The target is a DRTGG domain-containing protein from Bacillota.

Target sequence: MKIEEIAGILNAEILTDFSNEDTDIVYGFASDLMSDVLAYANNESLLVTGLNNMQVIRTAEMMDMSTVLFVRGKRPGKDLLDLASENSVTVLATNYTMFKTCGLLVLNGMKGIESNE

Starting nanobody binder, numbered sequentially rather than by an antibody scheme: EVQLVESGGGLVQPGRSLTLSCAASGFTVSDYKMTWYRQAPGKQRELVAFIKRRRTGYADSVKGRFTISRDNAKNSIYLQMNSLRPEDTALYYCAAKEGFSLASPIQKTYWGQGTQVTVSS

Computed backbone of the complex, before any changes:
């Protein structure tokens, strides 16, 4: 899925001033616990979170994830958006809850990450 | 010692092409987020294009006209600028940005001195 398609599905706002042209997002990973993101996510995943904290951007950068989506109407402040732009991380925000967000993404073809050893 | 040296700037007519180069030493370009920025007089510095691993991205104002690439053998990045416009006139900088580590939220950014691009009749 492209970022614009995801935004359309989720009625989401694109909050960054720069988007990744070559990003095609295949997987989603939803968590408010960044240690789980570091342990289980991959760089092909959309990070879905309700945690409105700078650590989300640091975690996405460490995992080489291109895109972060905030749920429940969480709107990141300017400092977070500046950090995201400096690290070329696209930021989206939706008013939908975590469960509805994940459901809409899966119904529209986004894959989950399989838990392998 | 980390160094970034830009070259290839100059005066060109609108509609022409120009290729900028950034040669890096003291680190491996494929391990860093490499970015071209530009700054016109009286304006804020803006991101033009980046390359990180397999991902590339562009500012909306240059999409379809500019292409970033990396040559690992020469430890260099390039910016191919086609269909140049007067509004592309700026000092163009190469930058290299470290990733975050588990131990530190601080990133170092290394900058070149810049190469001037002027687009006018």
């Amino acid at each position: 899925m492209k970022i614009e398609e995801i935004a359309g599905i989720l009625n989401a706002e694109i909050l960054t001033d720069f988007s990744n042209e070559d990003t095609d997002i295949v997987y989603g990973f939803a968590s408010d616990l960044m240690s789980d993101v570091l342990a289980y996510a991959n760089n092909e995943s959309l990070l879905v979170t309700g945690l409105n904290n700078m650590q989300v951007i640091r975690t996405a950068e460490m995992m080489d994830m291109s895109t972060v989506l905030f749920v429940r109407g969480k709107r990141p402040g300017k400092d977070l958006l500046d950090l995201a732009s400096e690290n070329s991380v696209t930021v989206l925000a939706t008013n939908y809850t975590m469960f509805k967000t994940c459901g809409l993404l899966v119904l529209n073809g986004m894959k989950g990450i399989e838990s392998n050893e | 010692e980390v160094q970034l040296v830009e070259s290839g700037g100059g005066l060109v007519q609108p509609g022409r092409s120009l290729t900028l180069s950034c040669a890096a030493s003291g680190f491996t370009v494929s391990d860093y987020k490499m970015t071209w920025y530009r700054q016109a007089p009286g304006k804020q510095r803006e991101l033009v294009a980046f390359i990180k691993r397999r991902r590339t991205g562009y500012a909306d104002s240059v999409k379809g006209r500019f292409t970033i690439s990396r040559d690992n053998a020469k430890n260099s990045i390039y910016l191919q600028m086609n269909s140049l416009r007067p509004e592309d006139t700026a000092l163009y900088y190469c930058a290299a940005k470290e990733g975050f580590s588990l131990a530190s939220p601080i990133q170092k950014t290394y900058w070149g001195q810049g190469t001037q691009v002027t687009v006018s009749s």

Nothing here is measured: all structures and effects on binding are predicted.

The first step combines Arg55Ser and Thr56Ala in the binder's CDR2 loop with Leu102Ile in CDR3. Arg55 forms a salt bridge with target Asp64, Thr56 grazes target Glu21, and Leu102 rests on target Met62. Scoring the trio suggests much poorer binding than for the starting design, which remains the incumbent, or best so far. No reliable placement emerges, so the lost charge pair is only a possible cause.

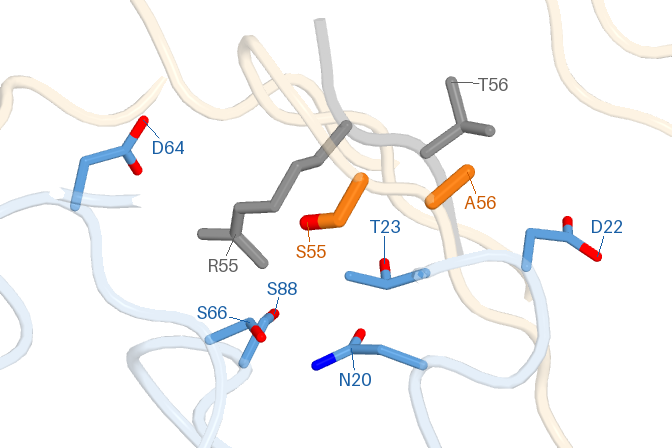
Arg55Ser and Thr56Ala near target Asn20, Asp22 and Asp64, with old side chains gray, new ones orange and target residues blue. Here and below, any dashes link polar atoms that lie close in one sampled model; the description keeps to bonds found in a majority of the models.

Next come Lys52His and Tyr58Val in CDR2. Lys52 pairs with target Glu61 and Asp64, while Tyr58 brushes target Phe18 and Ser19. Seemingly, the variant's predicted affinity is lower than the incumbent's. Its contacts are uncertain, and the two effects cannot be separated.

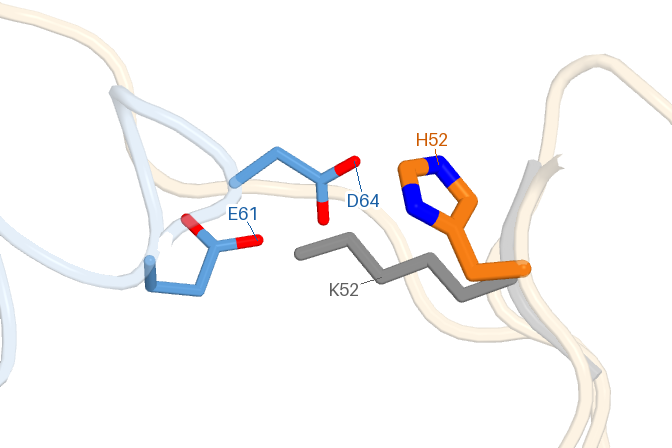
Lys52His beside target Glu61 and Asp64.

Lys33His alters a CDR1 residue that hydrogen-bonds to target Ser88 and the backbone of target Glu86. The binder ends up with about the same predicted binding, so the substitution is not kept. Histidine retains the serine bond and trades the other for contact with target Asn87, apparently an even exchange.

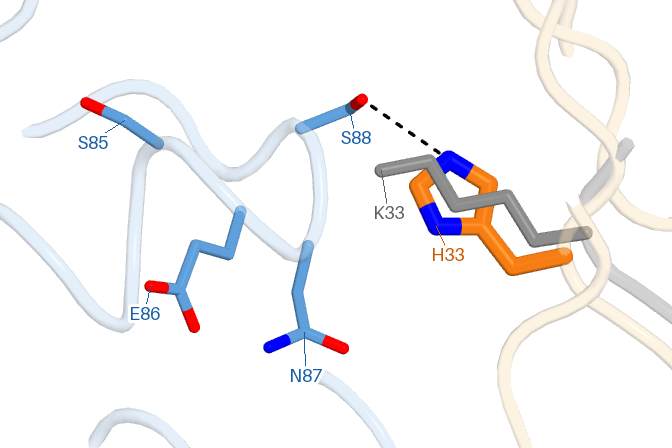
Lys33His beside target Glu86, Asn87 and Ser88.

Lys33Tyr replaces that same lysine, alongside Phe50His in CDR2 and Gln107His in CDR3. Phe50 lies against target Ser88, and Gln107 hydrogen-bonds to target Asn87. Scoring this set suggests far poorer binding. The modelled complex is too uncertain to show why.

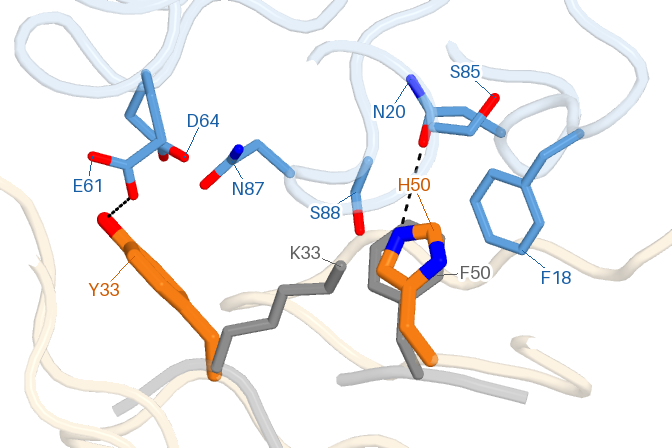
Lys33Tyr and Phe50His near target Phe18, Asn87 and Ser88.

Gly99Phe and Pro105Leu both fall in CDR3, where Gly99 skims target Glu61 and Pro105 leans on target Arg58. Predicted affinity is higher, and this variant becomes the incumbent. Phe99 now lies against target Glu61 and Leu105 keeps the arginine contact, although binder Lys52 loses its salt bridges. Larger nonpolar side chains may cover this target helix better, but neither substitution is tested alone.

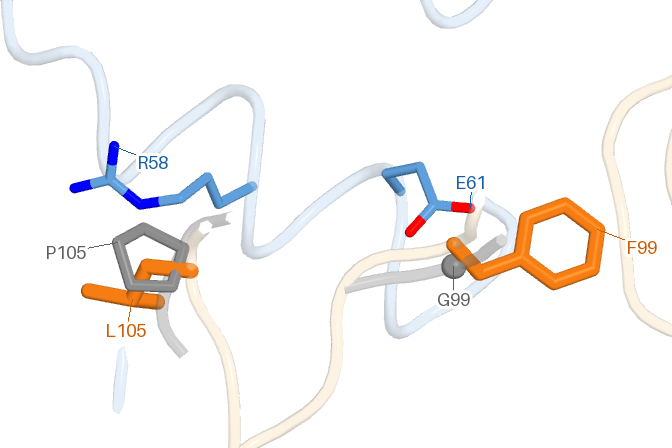
Gly99Phe and Pro105Leu with target Arg58 and Glu61.

Gln107Asn shortens the side chain that hydrogen-bonds to target Asn87. The binder is predicted to end up binding worse. That bond survives, but binder Arg54 and Arg55 lose theirs to target Asn43. Perhaps the shorter amide reaches its partner only by shifting the binder.

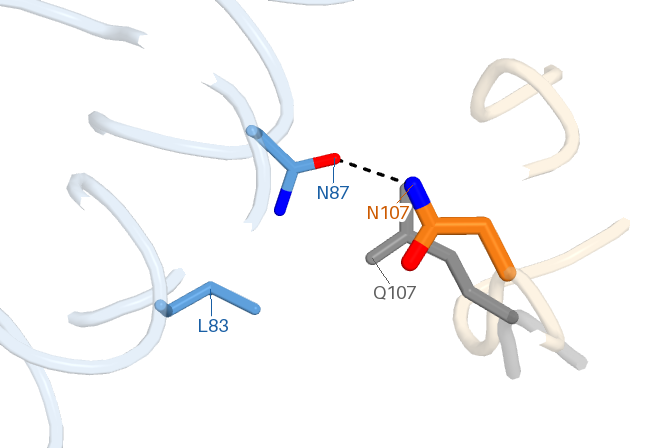
Gln107Asn near target Leu83 and Asn87.

Lys52Thr, Arg55Ser and Phe99Lys are tried together. Lys52 bonds to the backbone of target Asn87, Arg55 pairs with target Asp64, and Phe99 covers target Glu61. Scoring them suggests much weaker binding. No dependable arrangement is found, though removing positive charge beside an acidic patch could contribute.

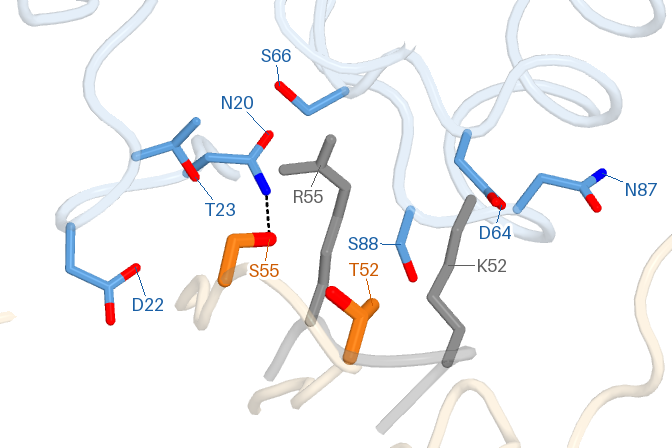
Lys52Thr and Arg55Ser near target Asp64, Ser66 and Asn87.

Leu102Glu puts an acid where leucine touches target Met62. Computed affinity seems about the same, and the incumbent stays. Glutamate also lies against the methionine, which suggests that this contact does not specifically need leucine.

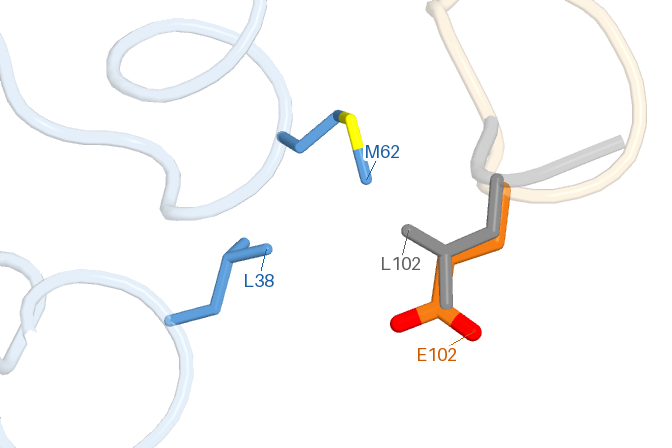
Leu102Glu near target Leu38 and Met62.

Lys33His returns, now in a binder carrying Phe99 and Leu105. Here the lysine bonds to target Ser88 and the backbone of target Glu86, and touches target Asn87. The binder ends up with better predicted binding and becomes the incumbent. Histidine gives up the backbone bond but keeps the other contacts, while binder Asp60, in the framework, gains a backbone bond with target Asp17. The value of a substitution evidently depends on the surrounding sequence.

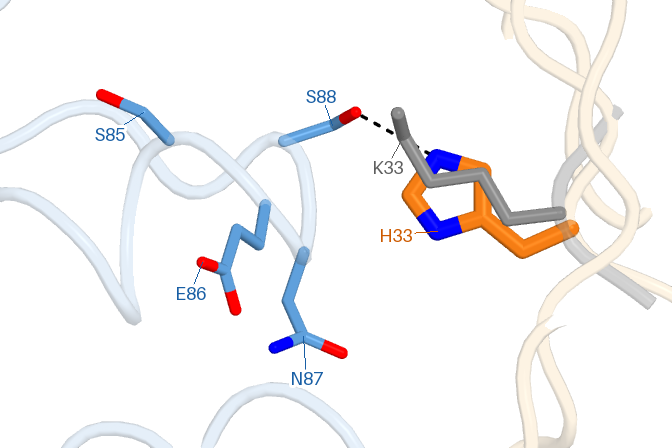
Lys33His among target Ser85, Glu86, Asn87 and Ser88.

The next step joins Arg53Asn and Gly57Lys in CDR2 with Ser101Phe in CDR3. Arg53 pairs with target Glu61 and Asp64, Gly57 skims the target around Asn20, and Ser101 grazes target Met62. Scoring suggests far poorer binding. Without a trustworthy structure, lost charge and added bulk both remain plausible causes.

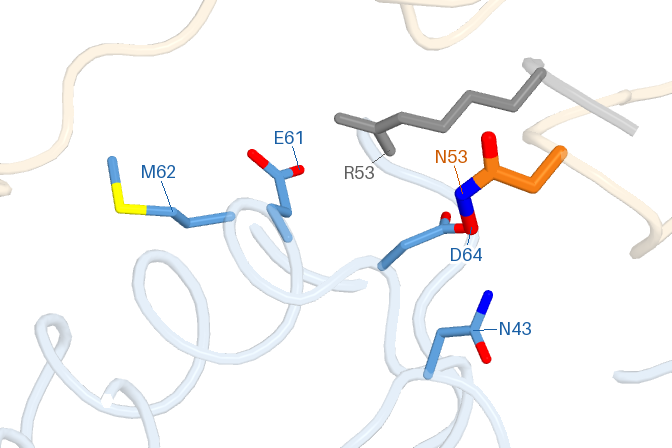
Arg53Asn near target Glu61 and Asp64.

Thr56His, Ser101Thr and Ser104Asn follow. Thr56 hydrogen-bonds to target Glu21, Ser101 hardly reaches target Met62, and Ser104 has no lasting partner. Modelled affinity is higher, so all three enter the incumbent. His56 keeps the backbone bond to target Glu21 and rests against that residue, while Thr101 and Asn104 remain peripheral. Binder Lys52 regains salt bridges to target Glu61 and Asp64, and binder Arg54 pairs with the latter, so the benefit may be indirect.

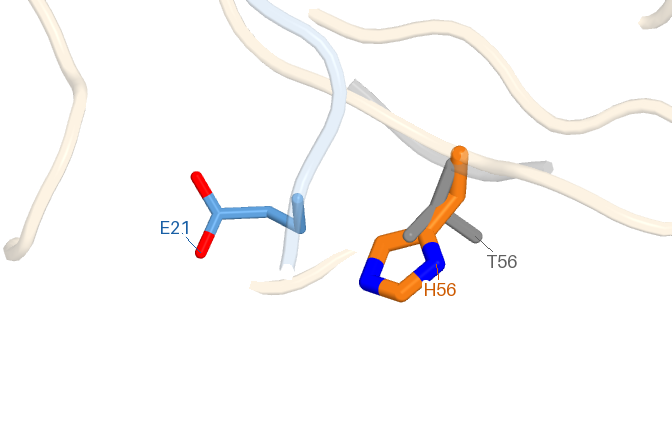
Thr56His beside target Glu21.

Lys52Ala, His56Thr and Ile106Thr remove that bridging lysine, reverse the change beside target Glu21, and alter a CDR3 residue with no stable contact. The binder is expected to end up binding worse. Ala52 and Thr106 make no lasting contact, and Thr56 recovers its earlier bonding. Losing the lysine's salt bridges may matter in this setting.

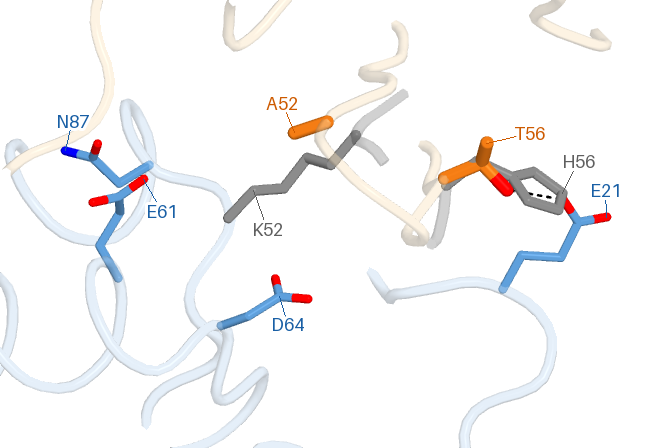
Lys52Ala and His56Thr near target Glu21, Glu61 and Asp64.

Lys52Ala alone isolates the residue that pairs with target Glu61 and Asp64. Scoring it suggests much poorer binding. Alanine has no steady partner, and binder Phe99 loses contact with target Glu61. Binder Arg53 picks up a salt bridge to target Asp64, apparently too little compensation here.

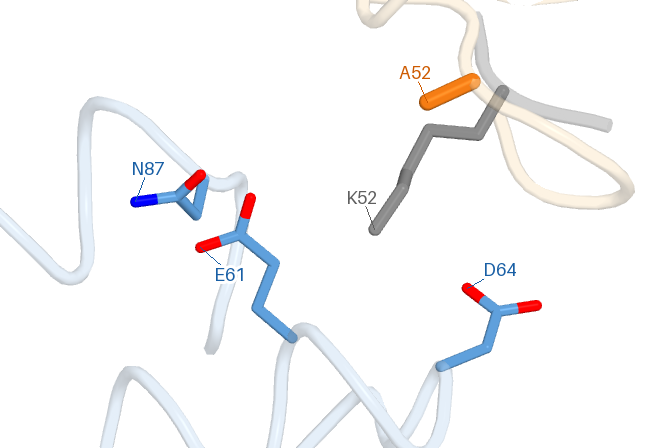
Lys52Ala near target Glu61, Asp64 and Asn87.

Lys52Ala is now paired with Leu102Pro, replacing both the bridging lysine and a leucine that only brushes target Leu38 and Met62. Predicted affinity seems level with the incumbent's, and neither substitution is kept. Ala52 scarcely reaches target Asp64, but Pro102 settles against target Met62 and binder Arg53 pairs with target Glu61. Proline thus appears to offset the missing lysine, perhaps by stiffening CDR3 in a useful shape.

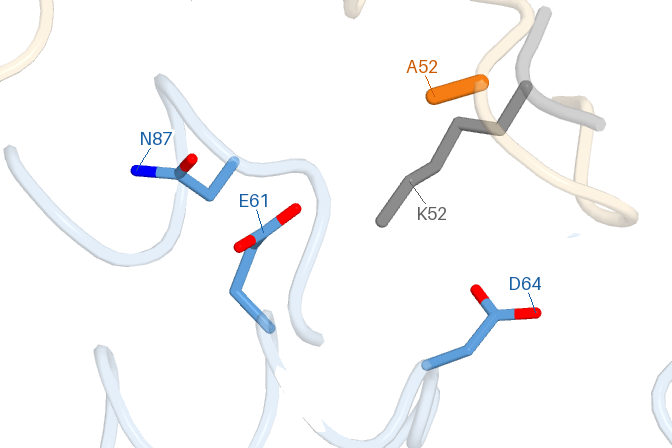
Lys52Ala with target Glu61, Asp64 and Asn87.

Arg55Lys, Gly57Asp and Leu102Thr come next. Arg55 engages target Asn20, Asp64, Ser66 and Ser88, whereas Gly57 and Leu102 make only glancing contacts. The binder ends up with far worse predicted binding. Lys55 retains only target Ser66, and the other new residues stay marginal. Lysine may be unable to reproduce the hydrogen bonding of arginine's broad guanidinium group, though Asp57 could also be unwelcome near target acids.

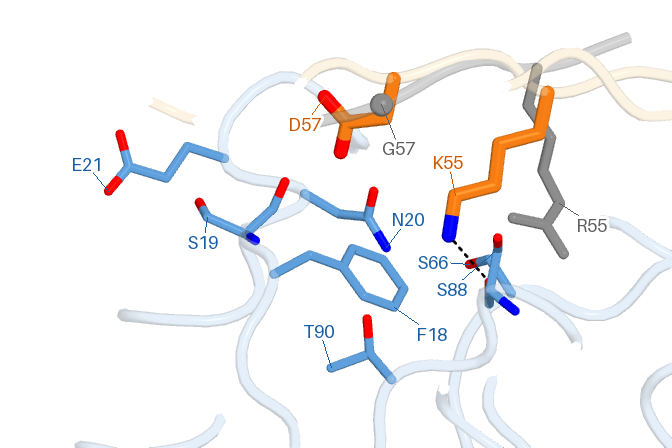
Arg55Lys and Gly57Asp near target Asn20, Glu21 and Ser66.

Tyr58Leu, Thr101Val and Leu102Trp change a tyrosine that touches target Glu21 and shares a backbone bond with target Ser19, plus two residues grazing target Met62. Scoring suggests much poorer binding. Leu58 preserves the tyrosine's contacts, while Val101 and Trp102 offer little. The local contacts do not explain the drop, although binder Lys97 and Phe99 lose their packing against target Glu86 and Glu61, respectively.

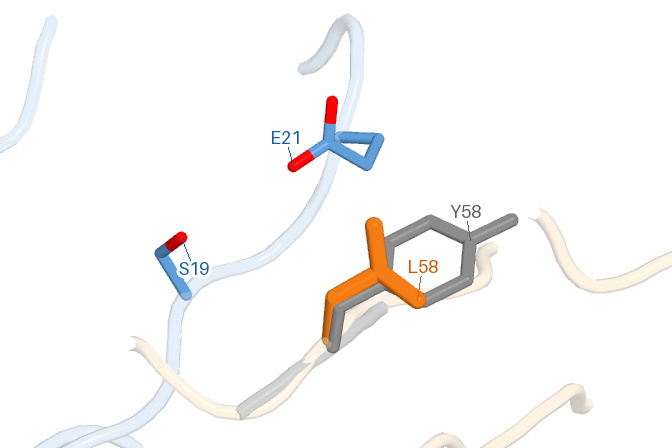
Tyr58Leu beside target Ser19 and Glu21.

Arg54Lys, Arg55Thr and Leu102Tyr replace two arginines paired with target Asp64 and the leucine near target Met62. Computed affinity is far lower than the incumbent's. Neither Lys54 nor Thr55 forms a salt bridge, though Thr55 still bonds to target Asn20, and Tyr102 stays peripheral. Binder Lys52 also loses its bridges, so weakened charge pairing is a likely contributor.

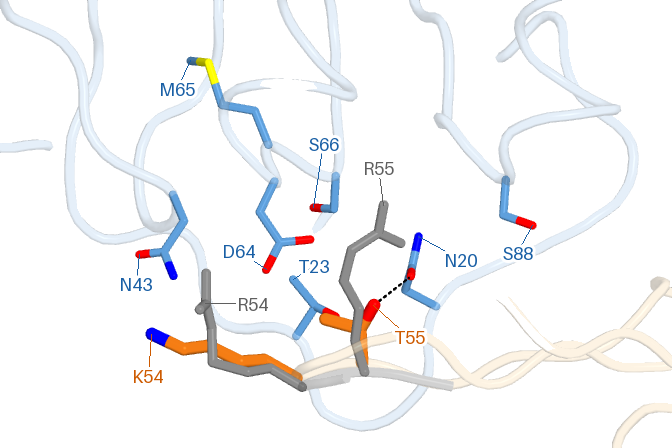
Arg54Lys and Arg55Thr near target Asn20, Asn43 and Asp64.

Phe50Leu is combined with Arg54Lys and Leu102Trp. Phe50 sits against target Phe18, Asn20 and Ser88, Arg54 pairs with target Asp64, and Leu102 skims target Leu38 and Met62. The binder is predicted to end up binding far worse. Trp102 gains firmer contact with target Leu38, but Lys54 disengages, and binder Leu50 and Arg55 both lose target Asn20. These losses plausibly outweigh the gain.

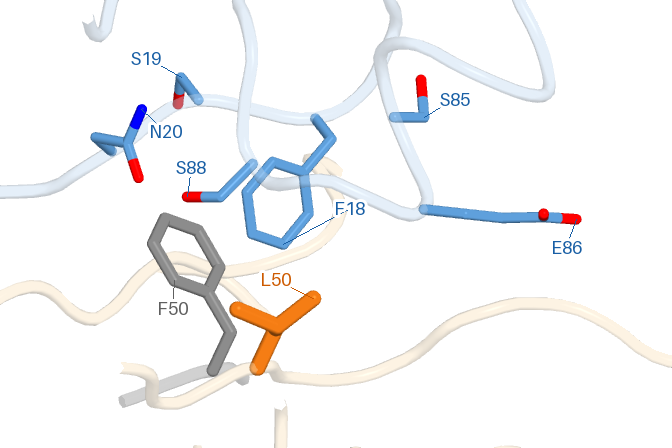
Phe50Leu near target Phe18, Asn20 and Ser88.

Phe50Glu alone swaps the ring lying against target Phe18, Asn20 and Ser88 for an acid. Scoring it suggests much poorer binding. Glu50 touches target Phe18 and hydrogen-bonds to target Ser88 but loses target Asn20, while binder His56 loses its backbone bond to target Glu21. A broad, uncharged ring probably fills this site better than a carboxylate, which is costly to bury.

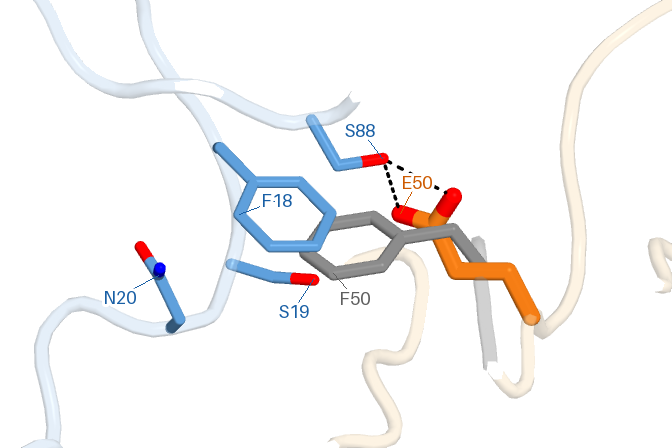
Phe50Glu among target Phe18, Asn20 and Ser88.

The best design overall carries Lys33His, Thr56His, Gly99Phe, Ser101Thr, Ser104Asn and Pro105Leu. It is predicted to bind far better than the starting design, with moderate confidence in the modelled interface.

Final sequence: EVQLVESGGGLVQPGRSLTLSCAASGFTVSDYHMTWYRQAPGKQRELVAFIKRRRHGYADSVKGRFTISRDNAKNSIYLQMNSLRPEDTALYYCAAKEFFTLANLIQKTYWGQGTQVTVSS

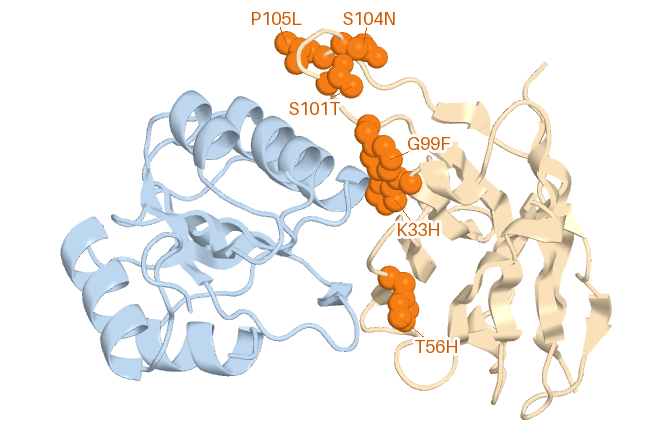
The final complex, with the target pale blue, the binder pale orange and side chains that differ from the start as orange spheres.

The predictions favor a positively charged CDR2 facing target Glu61 and Asp64, supplied by binder Lys52, Arg54 and Arg55. Every variant lacking Arg55 fares much worse, even with lysine in its place, although none changes it alone. They also favor phenylalanine at binder position 50, against target Phe18, Asn20 and Ser88. Nearby, binder His56, Tyr58 and Asp60 form backbone bonds along the target from Asp17 to Glu21.

In CDR3, the untested Phe100 lies against target Arg58, Glu61, Met62 and Leu83, and the nonpolar pair Phe99 and Leu105 is favored beside it. With that pair present, binder His33 suits target Asn87 and Ser88, and glutamine is preferred to the shorter asparagine at binder position 107. Binder position 102 tolerates glutamate. The predictions argue against an acid at position 50, against stripping arginines from CDR2, and against removing Lys52 without a compensating change such as Leu102Pro.